A nanobody against an ACT-like domain, swap by swap

A histidine with two arginines close by sits on the strands of this site, next to a hydrophobic helical stretch at the end of the chain. The target is an ACT-like domain-containing protein from Gammaproteobacteria, and the binder is a nanobody. Nothing here is measured: structures are computed, and every effect on binding is a prediction model's judgment of the interface.

Target: MDDERLYRFEFPERPGALLAFLTAIGNNWNISLFHYRNHGSDYGRLLAGVQIPDVELESFRQHVDDLGYPHTDESDNPVYKMFLA

Starting binder: QVQLAESGGGLVQAGGSLRLSCAASGRTDDIFGQGWFRQAPGKERDFVAGIKLSNGKTYYADSVKGRFTITRDNYKNTLYLQMDSLKPEDTAVYYCKGAVVDEDTFRPSAVWGQGTLVTVSS

Computed backbone of the complex, before any changes:
């Protein structure tokens, strides 16, 4: 079953913020899509596809909230949805 | 920016075969999915087939299942549509679509090719 969800993150101010994301999220859920861009002022953006079973969604949201970085759920974007199973 | 260029369209008899190509250029690393759409005269543009690059999963419209095969050469950044057992109803302009990461918003966005005409005679 394809349980991939798409999230966009901003990592302002900290070079280590991406590592914090990978540690908190990547250790618990498989990251199947990963587009990262550093904007050259310790500011980065990530578009991540993460495989999150429905029963784990509440836990995922808690992990993301604990990280405290700005984020947006892009899973309902029409361009992305055409690839959902 | 991603640019898409279709080729391989033409005139073919019913029951025949044709292979379409869609070459991607520019910021091709931003592509996370691709697909084929088609538009017959006087009709809306309809989904034909798609492929998700993250896992290689393919999707087909019911009208083409078993006759069309979507594939992608990741080294050439080229999408293919093998069309077999063609019917007059398959006559349309075929468009390649890319699902890309938008440079400015970092959101999913669509890019389209210019289209290639496929005519299937009876």
């Amino acid at each position: 079953m394809d349980d991939e969800r798409l999230y966009r993150f901003e990592f302002p101010e900290r070079p280590g913020a991406l590592l914090a994301f990978l540690t908190a999220i990547g250790n618990n859920w498989n990251i199947s899509l990963f587009h990262y861009r550093n904007h050259g002022s310790d500011y980065g953006r990530l578009l991540a596809g993460v495989q999150i079973p429905d029963v784990e969604l509440e836990s995922f949201r808690q992990h993301v909230d604990d990280l405290g970085y700005p984020h947006t759920d892009e899973s309902d974007n029409p361009v992305y949805k055409m690839f959902l199973a | 920016q991603v640019q898409l260029a279709e080729s391989g369209g033409g005139l073919v008899q019913a029951g025949g075969s044709l292979r379409l190509s869609c070459a991607a250029s520019g910021r091709t690393d931003d592509i996370f999915g691709q697909g084929w759409f088609r538009q017959a005269p006087g009709k809306e543009r309809d989904f034909v087939a798609g492929i998700k690059l993250s896992n290689g999963k393919t999707y087909y419209a019911d009208s083409v299942k078993g006759r069309f095969t979507i594939t992608r050469d990741n080294y050439k950044n080229t999408l293919y549509l093998q069309m077999d057992s063609l019917k007059p109803e398959d006559t349309a302009v075929y468009y390649c679509k890319g699902a890309v990461v938008d440079e400015d918003t970092f959101r999913p966005s669509a890019v389209w090719g210019q289209g290639t005409l496929v005519t299937v005679s009876s």

Numbering is sequential along each chain and follows no antibody scheme. Each step is compared with the parent, the best design so far. Swapped positions always belong to the binder, and the residues they touch to the target.

What follows from I to T at position 31, K to G at 52 and F to M at 106? I31 has no steady contact, K52 forms salt bridges with D2 and E4 and rests on F83, and F106 lies against H35, Y36, R37 and R45 through L47. Computed binding drops sharply. The model cannot place this binder confidently, perhaps because two well-connected side chains change at once.

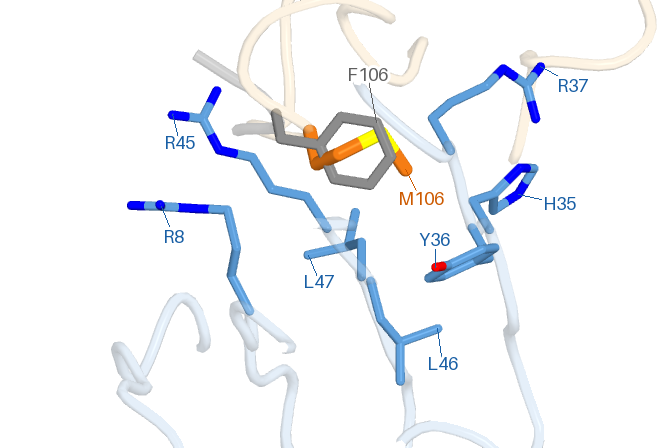
F to M at 106 near target H35, R37 and R45, with the old side chain gray, the new one orange and target residues blue. Only one of the repeated predictions is pictured each time, with dashes for its possible hydrogen bonds; only those that persist from model to model count as bonds in the text.

How about D to T at position 29, V to Y at 101 and S to R at 109? D29 grazes H35, V101 sits against H35 and L47, and S109 brushes V79. The design underperforms badly in silico, again without a reliable placement. Tyrosine or arginine may be too bulky here, but no single swap can be blamed.

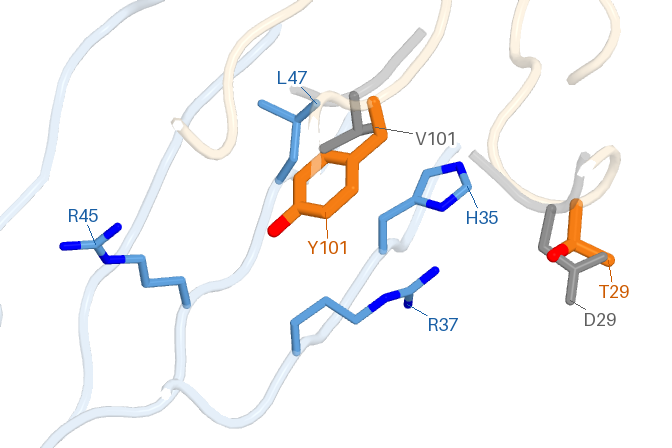
V to Y at 101 and D to T at 29, with target H35, R37, R45 and L47.

What do Y to H at position 59 and F to D at 106 do? Y59 hydrogen-bonds to the F83 backbone and touches F83 and A85, while F106 covers the strands around R37 and R45. The pair comes out ahead in the prediction and becomes the parent. D106 forms salt bridges with both arginines and a hydrogen bond with H39, and H59 adds a bond to the A85 backbone. Either complementary charge or the extra bond could account for the gain.

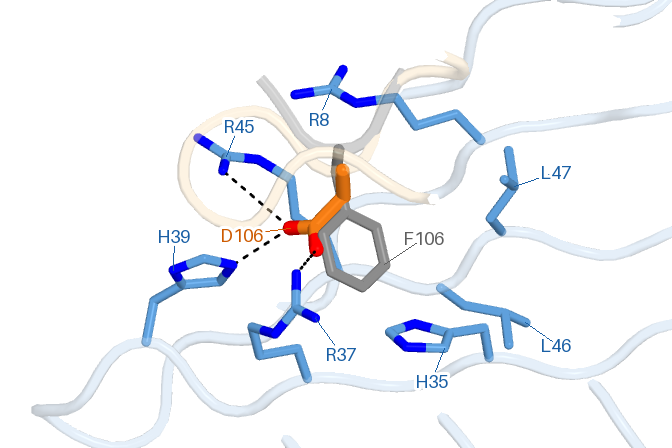
F to D at 106, with target R37, H39 and R45.

Next come S to F at position 54, K to A at 97 and D to F at 106: what happens? S54 hydrogen-bonds to E4 and touches S32, K97 leans on M82, and D106 pairs with the arginines. Computed binding goes up, and all three are carried forward. F54 spreads over S32, L33 and F34, A97 meets F83, and F106 lies across R8, H35, R37 and R45 through L47. Nonpolar packing seems to repay the lost polar bonds, though the credit is shared.

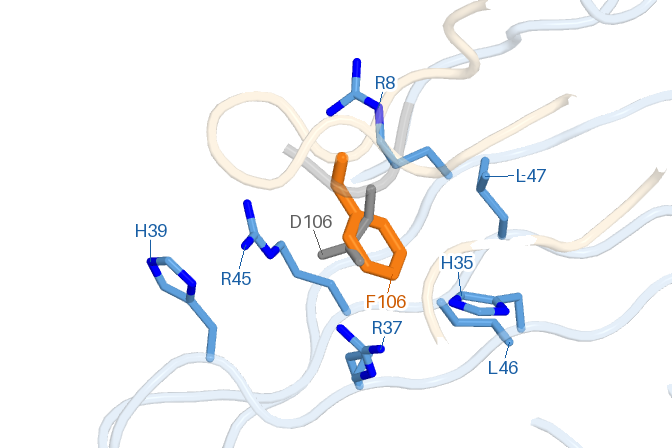
D to F at 106, with target R8, H35, R37, R45 and L47.

How does the parent take D to S at position 29 with F to Q at 106? D29 has a backbone hydrogen bond to R37, and F106 has its broad footprint. By the model, this variant is less likely to bind. S29 bonds to H35 instead, and Q106 reaches only H39 and R45. Glutamine offers neither a ring's surface nor aspartate's charge, which may contribute.

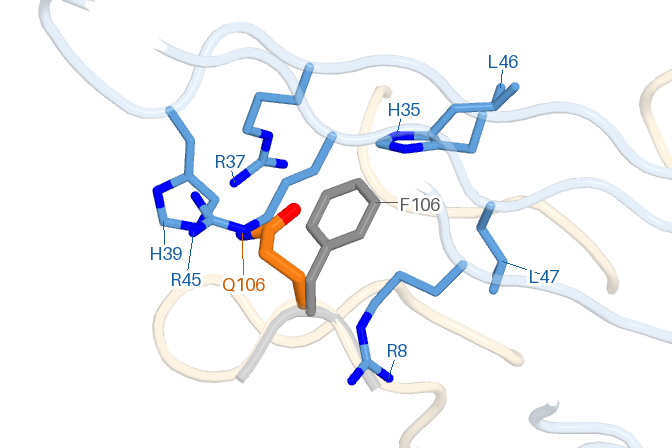
F to Q at 106, with target H39, R45 and L47.

What if D goes to N at position 29 and R to Q at 107? D29 bonds to R37 through the backbone, and R107 forms a salt bridge with E74 while lying against the like-charged R8. Predicted binding is about level, and the parent stays. N29 bonds to H35 and R37, and Q107 hydrogen-bonds to E74. Losing an attraction and a repulsion together may even out.

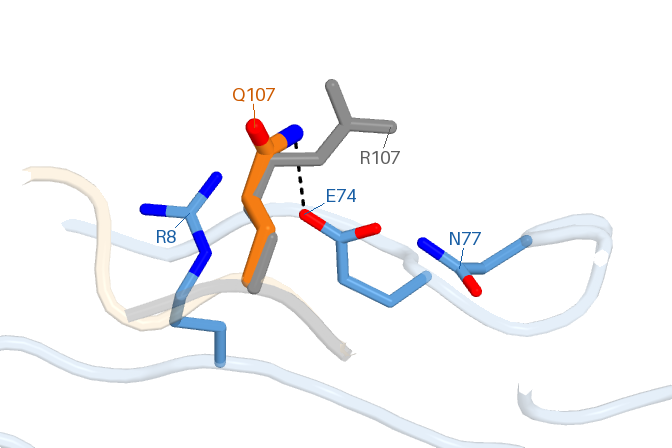
R to Q at 107, with target R8, E74 and N77.

Where do D to S at position 30 and E to D at 103 lead? D30 only skims H35 and R37, and E103 makes a backbone hydrogen bond to R45. The design comes out behind in the prediction. S30 stays peripheral, and D103 trades the R45 bond for a salt bridge with R37, which also loses its bond to binder D29. The new ion pair apparently fails to cover these losses.

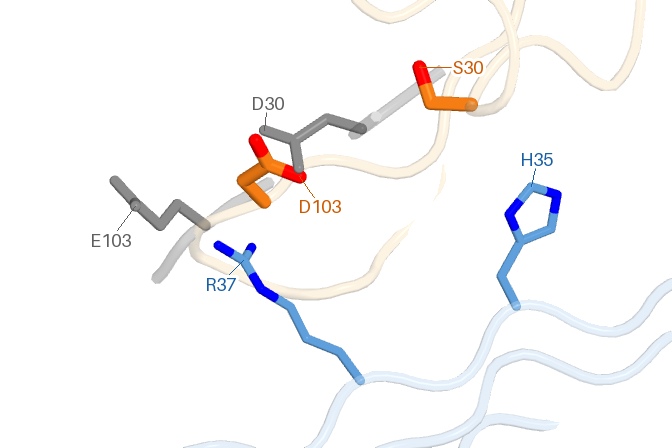
E to D at 103 and D to S at 30, with target H35 and R37.

What is the effect of F to V at position 54 with T to Q at 105? F54 covers S32, L33 and F34, whereas T105 hardly reaches R8 and R45. Computed binding goes down. V54 touches only L33 and Q105 remains marginal, so the smaller footprint at 54 is the likelier cause.

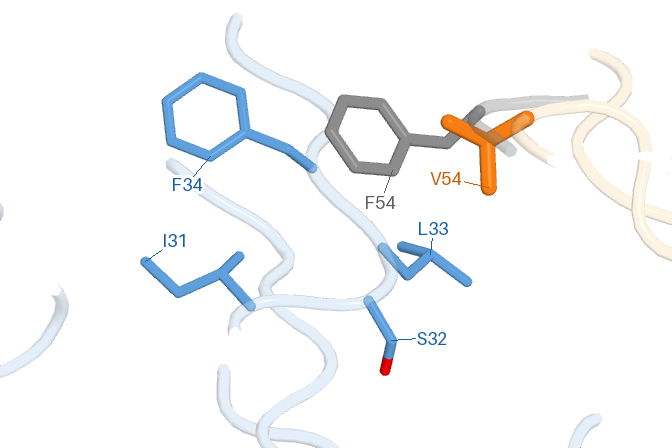
F to V at 54, with target S32, L33 and F34.

And F to S at position 54 alone, exchanging the side chain that covers S32 through F34? This swap is predicted to destabilize the complex. S54 makes a hydrogen bond to the S32 backbone but loses the packing. With the change isolated, the ring appears worth more than a small polar contact.

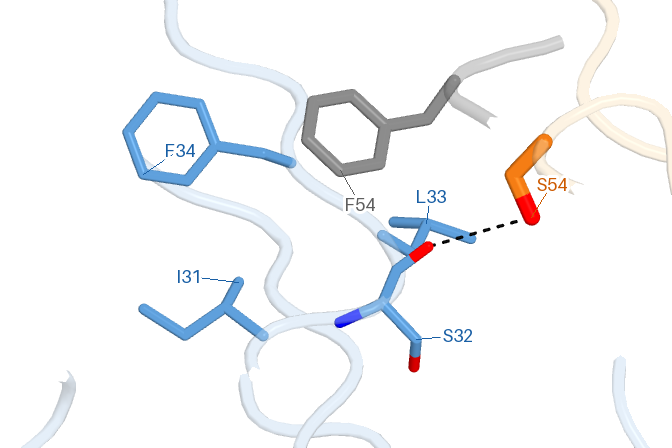
F to S at 54, with target S32, L33 and F34.

Does K to R at position 52 matter? K52 forms a salt bridge with E4 and rests against L84. Arginine outperforms lysine in silico and joins the parent. It keeps both contacts, touches M1, and hydrogen-bonds to the backbones of S32 and L84. Its guanidinium group has more hydrogen-bond donors than lysine's amine, which probably lets it tie strand and helix together.

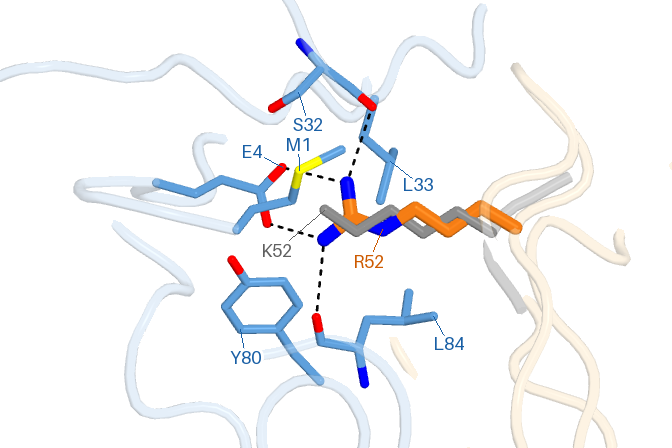
K to R at 52, with target M1, E4, S32 and L84.

What about F to Y at position 106, where the ring lies on R8, R37 and R45 through L47? Computed binding is essentially unchanged, and phenylalanine stays. Y106 keeps that packing and adds hydrogen bonds to H35 and to the target backbone. These may only repay the cost of taking a hydroxyl out of water.

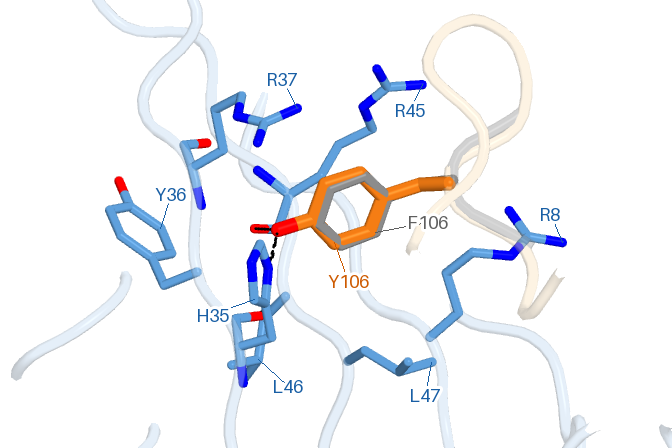
F to Y at 106, with target H35, R37, R45 and L47.

How do F to Q at position 54 and P to V at 108 fare? F54 spans S32 through F34, and P108 nestles against L47, E74, N77 and V79, with a backbone bond to N77. The pair underperforms in silico. Q54 holds only F34, while V108 keeps the N77 bond but packs against V79 alone. Both footprints shrink, so either could be responsible.

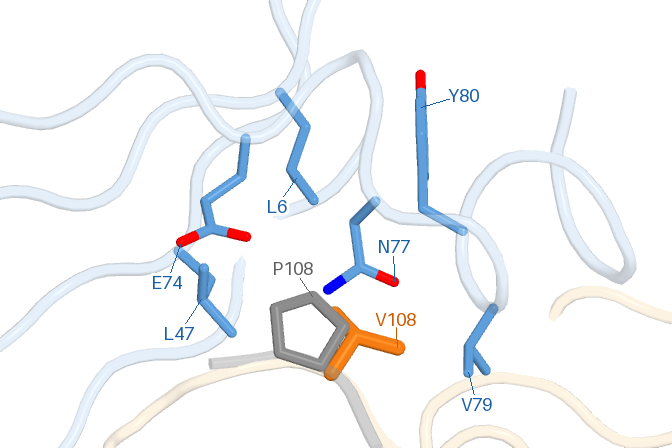
P to V at 108, with target L47, E74, N77 and V79.

What comes of D to N at position 30 and G to L at 35? D30 is just within reach of the target's H35, and G35 of F83. The model rates this binder as less likely to bind. N30 stays marginal, and L35 settles on F83, but binder W112 loses M82. The added bulk may disturb the fit along the helix.

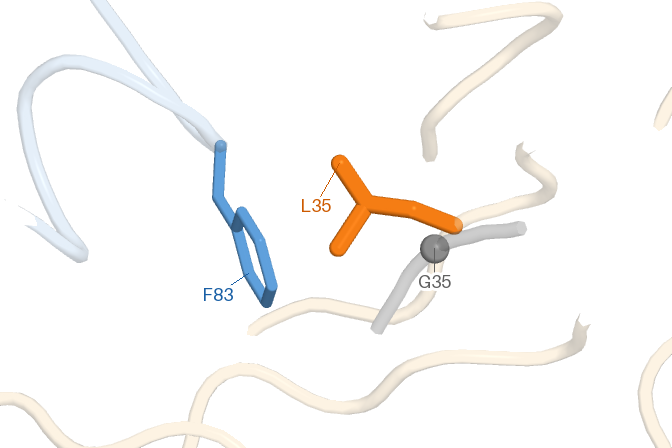
G to L at 35, with target F83.

What does P to S at position 108 do by itself? P108 sits among L47, E74, N77 and V79. The swap is predicted to destabilize the complex severely. S108 retains only V79, the N77 bond disappears, and binder R107 no longer packs on R8 or E74. Proline probably both fills this spot and holds the CDR3 loop in shape.

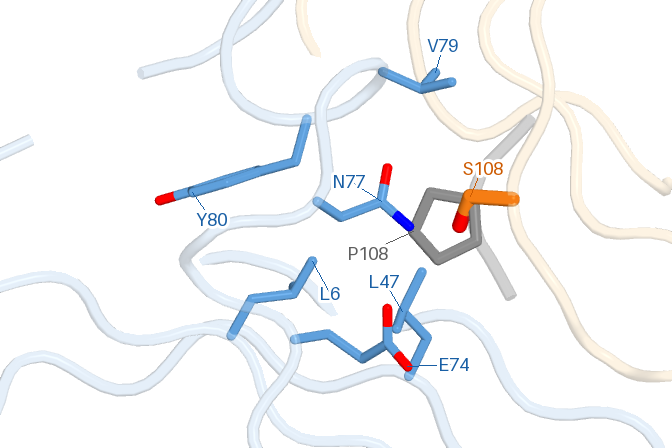
P to S at 108, with target L47, E74, N77 and V79.

How do I to F at position 31 and F to Y at 32 compare with the parent? I31 grazes H35, and F32 contacts L33, H35, L47 and L84. The prediction is roughly a tie, so neither is kept. F31 remains at the edge, and Y32 holds all its partners except L84. Either aromatic ring seems acceptable at 32.

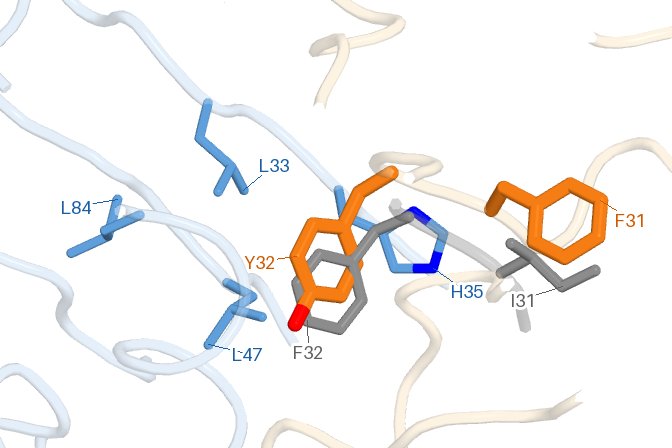
F to Y at 32 and I to F at 31, with target L33, H35, L47 and L84.

What results from R to K at position 52, E to D at 103 and R to K at 107? R52 links M1, E4, S32 and L84, E103 bonds to R45, and R107 pairs with E74. The design falls far behind in the prediction. K52 lacks arginine's backbone bonds, and K107 loses the E74 salt bridge while staying near R8. D103 gains a bridge to R37, but the losses from these conservative swaps seem to add up.

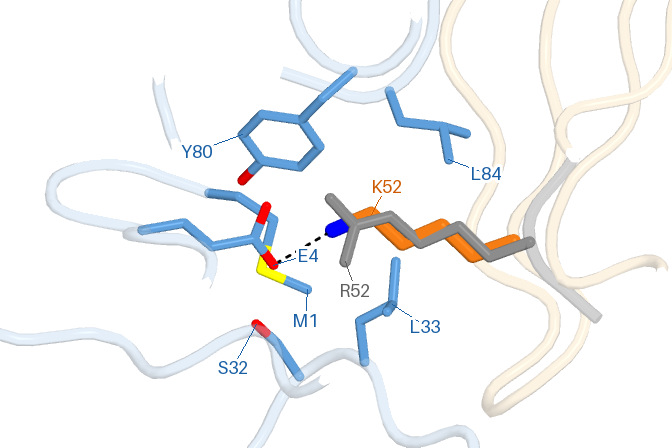
R to K at 52, with target M1, E4, S32 and L84.

And R to K at position 52 with F to V at 54 and S to A at 109? R52 and F54 together hold S32 and its surroundings, while S109 brushes V79. Computed binding goes down steeply. K52 keeps the E4 salt bridge, but it and V54 pack only on L33, and A109 stays marginal. Weakening two neighboring CDR2 anchors is the likely cause.

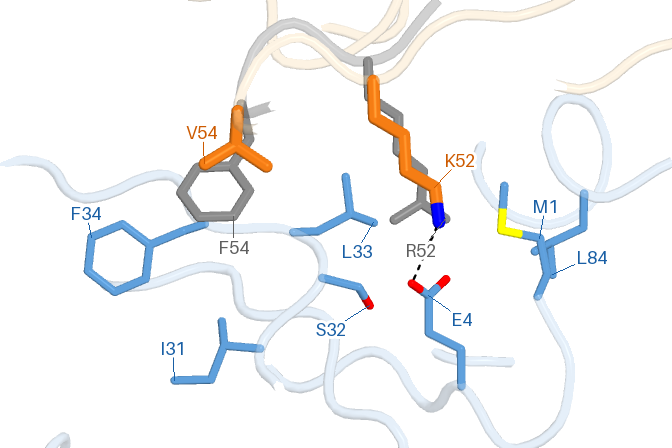
R to K at 52 and F to V at 54, with target E4, S32, L33 and F34.

What does S to Y at position 109 bring, where serine scarcely meets V79? The variant underperforms the parent in silico. Y109 makes no more contact than serine, while binder R107 stops packing on E74 and binder A110 leaves V79. The ring may nudge the loop out of place.

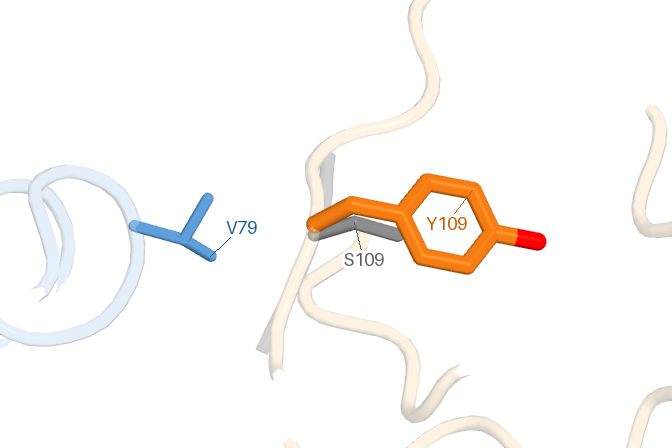
S to Y at 109, with target V79.

The best design overall is the parent formed by the arginine swap at 52. It differs from the start by K to R at position 52, S to F at 54, Y to H at 59 and K to A at 97. It comes out far ahead of the start in the prediction, with a confidently modelled interface.

Final binder: QVQLAESGGGLVQAGGSLRLSCAASGRTDDIFGQGWFRQAPGKERDFVAGIRLFNGKTHYADSVKGRFTITRDNYKNTLYLQMDSLKPEDTAVYYCAGAVVDEDTFRPSAVWGQGTLVTVSS

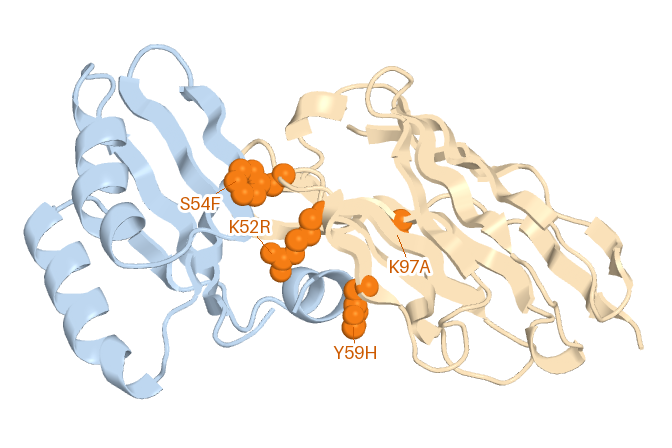
The final complex, with the target pale blue, the binder pale orange and side chains that differ from the start as orange spheres.

The predictions favor three binder anchors most clearly: arginine at 52 to pair with the target's E4 and bond to its backbone, phenylalanine at 54 over the target's S32 through F34, and proline at 108 beside the target's N77 and V79. At 106, phenylalanine and tyrosine do equally well against the target's arginine-lined strands, and aspartate may offer an alternative through charge. An aromatic at 32 covers the target's L33 and L47, while binder F37, A97, A99 and W112 meet the helix at M82 and F83.

The predictions disfavor smaller or polar side chains at 54 and 108, lysine at 52 and tyrosine at 109. Leucine at 35 and aspartate at 103 are also suspect, though each is tried only alongside other swaps. An added hydrogen bond or salt bridge is not enough by itself, and the favored designs preserve broad packing and the CDR3 loop's existing contacts.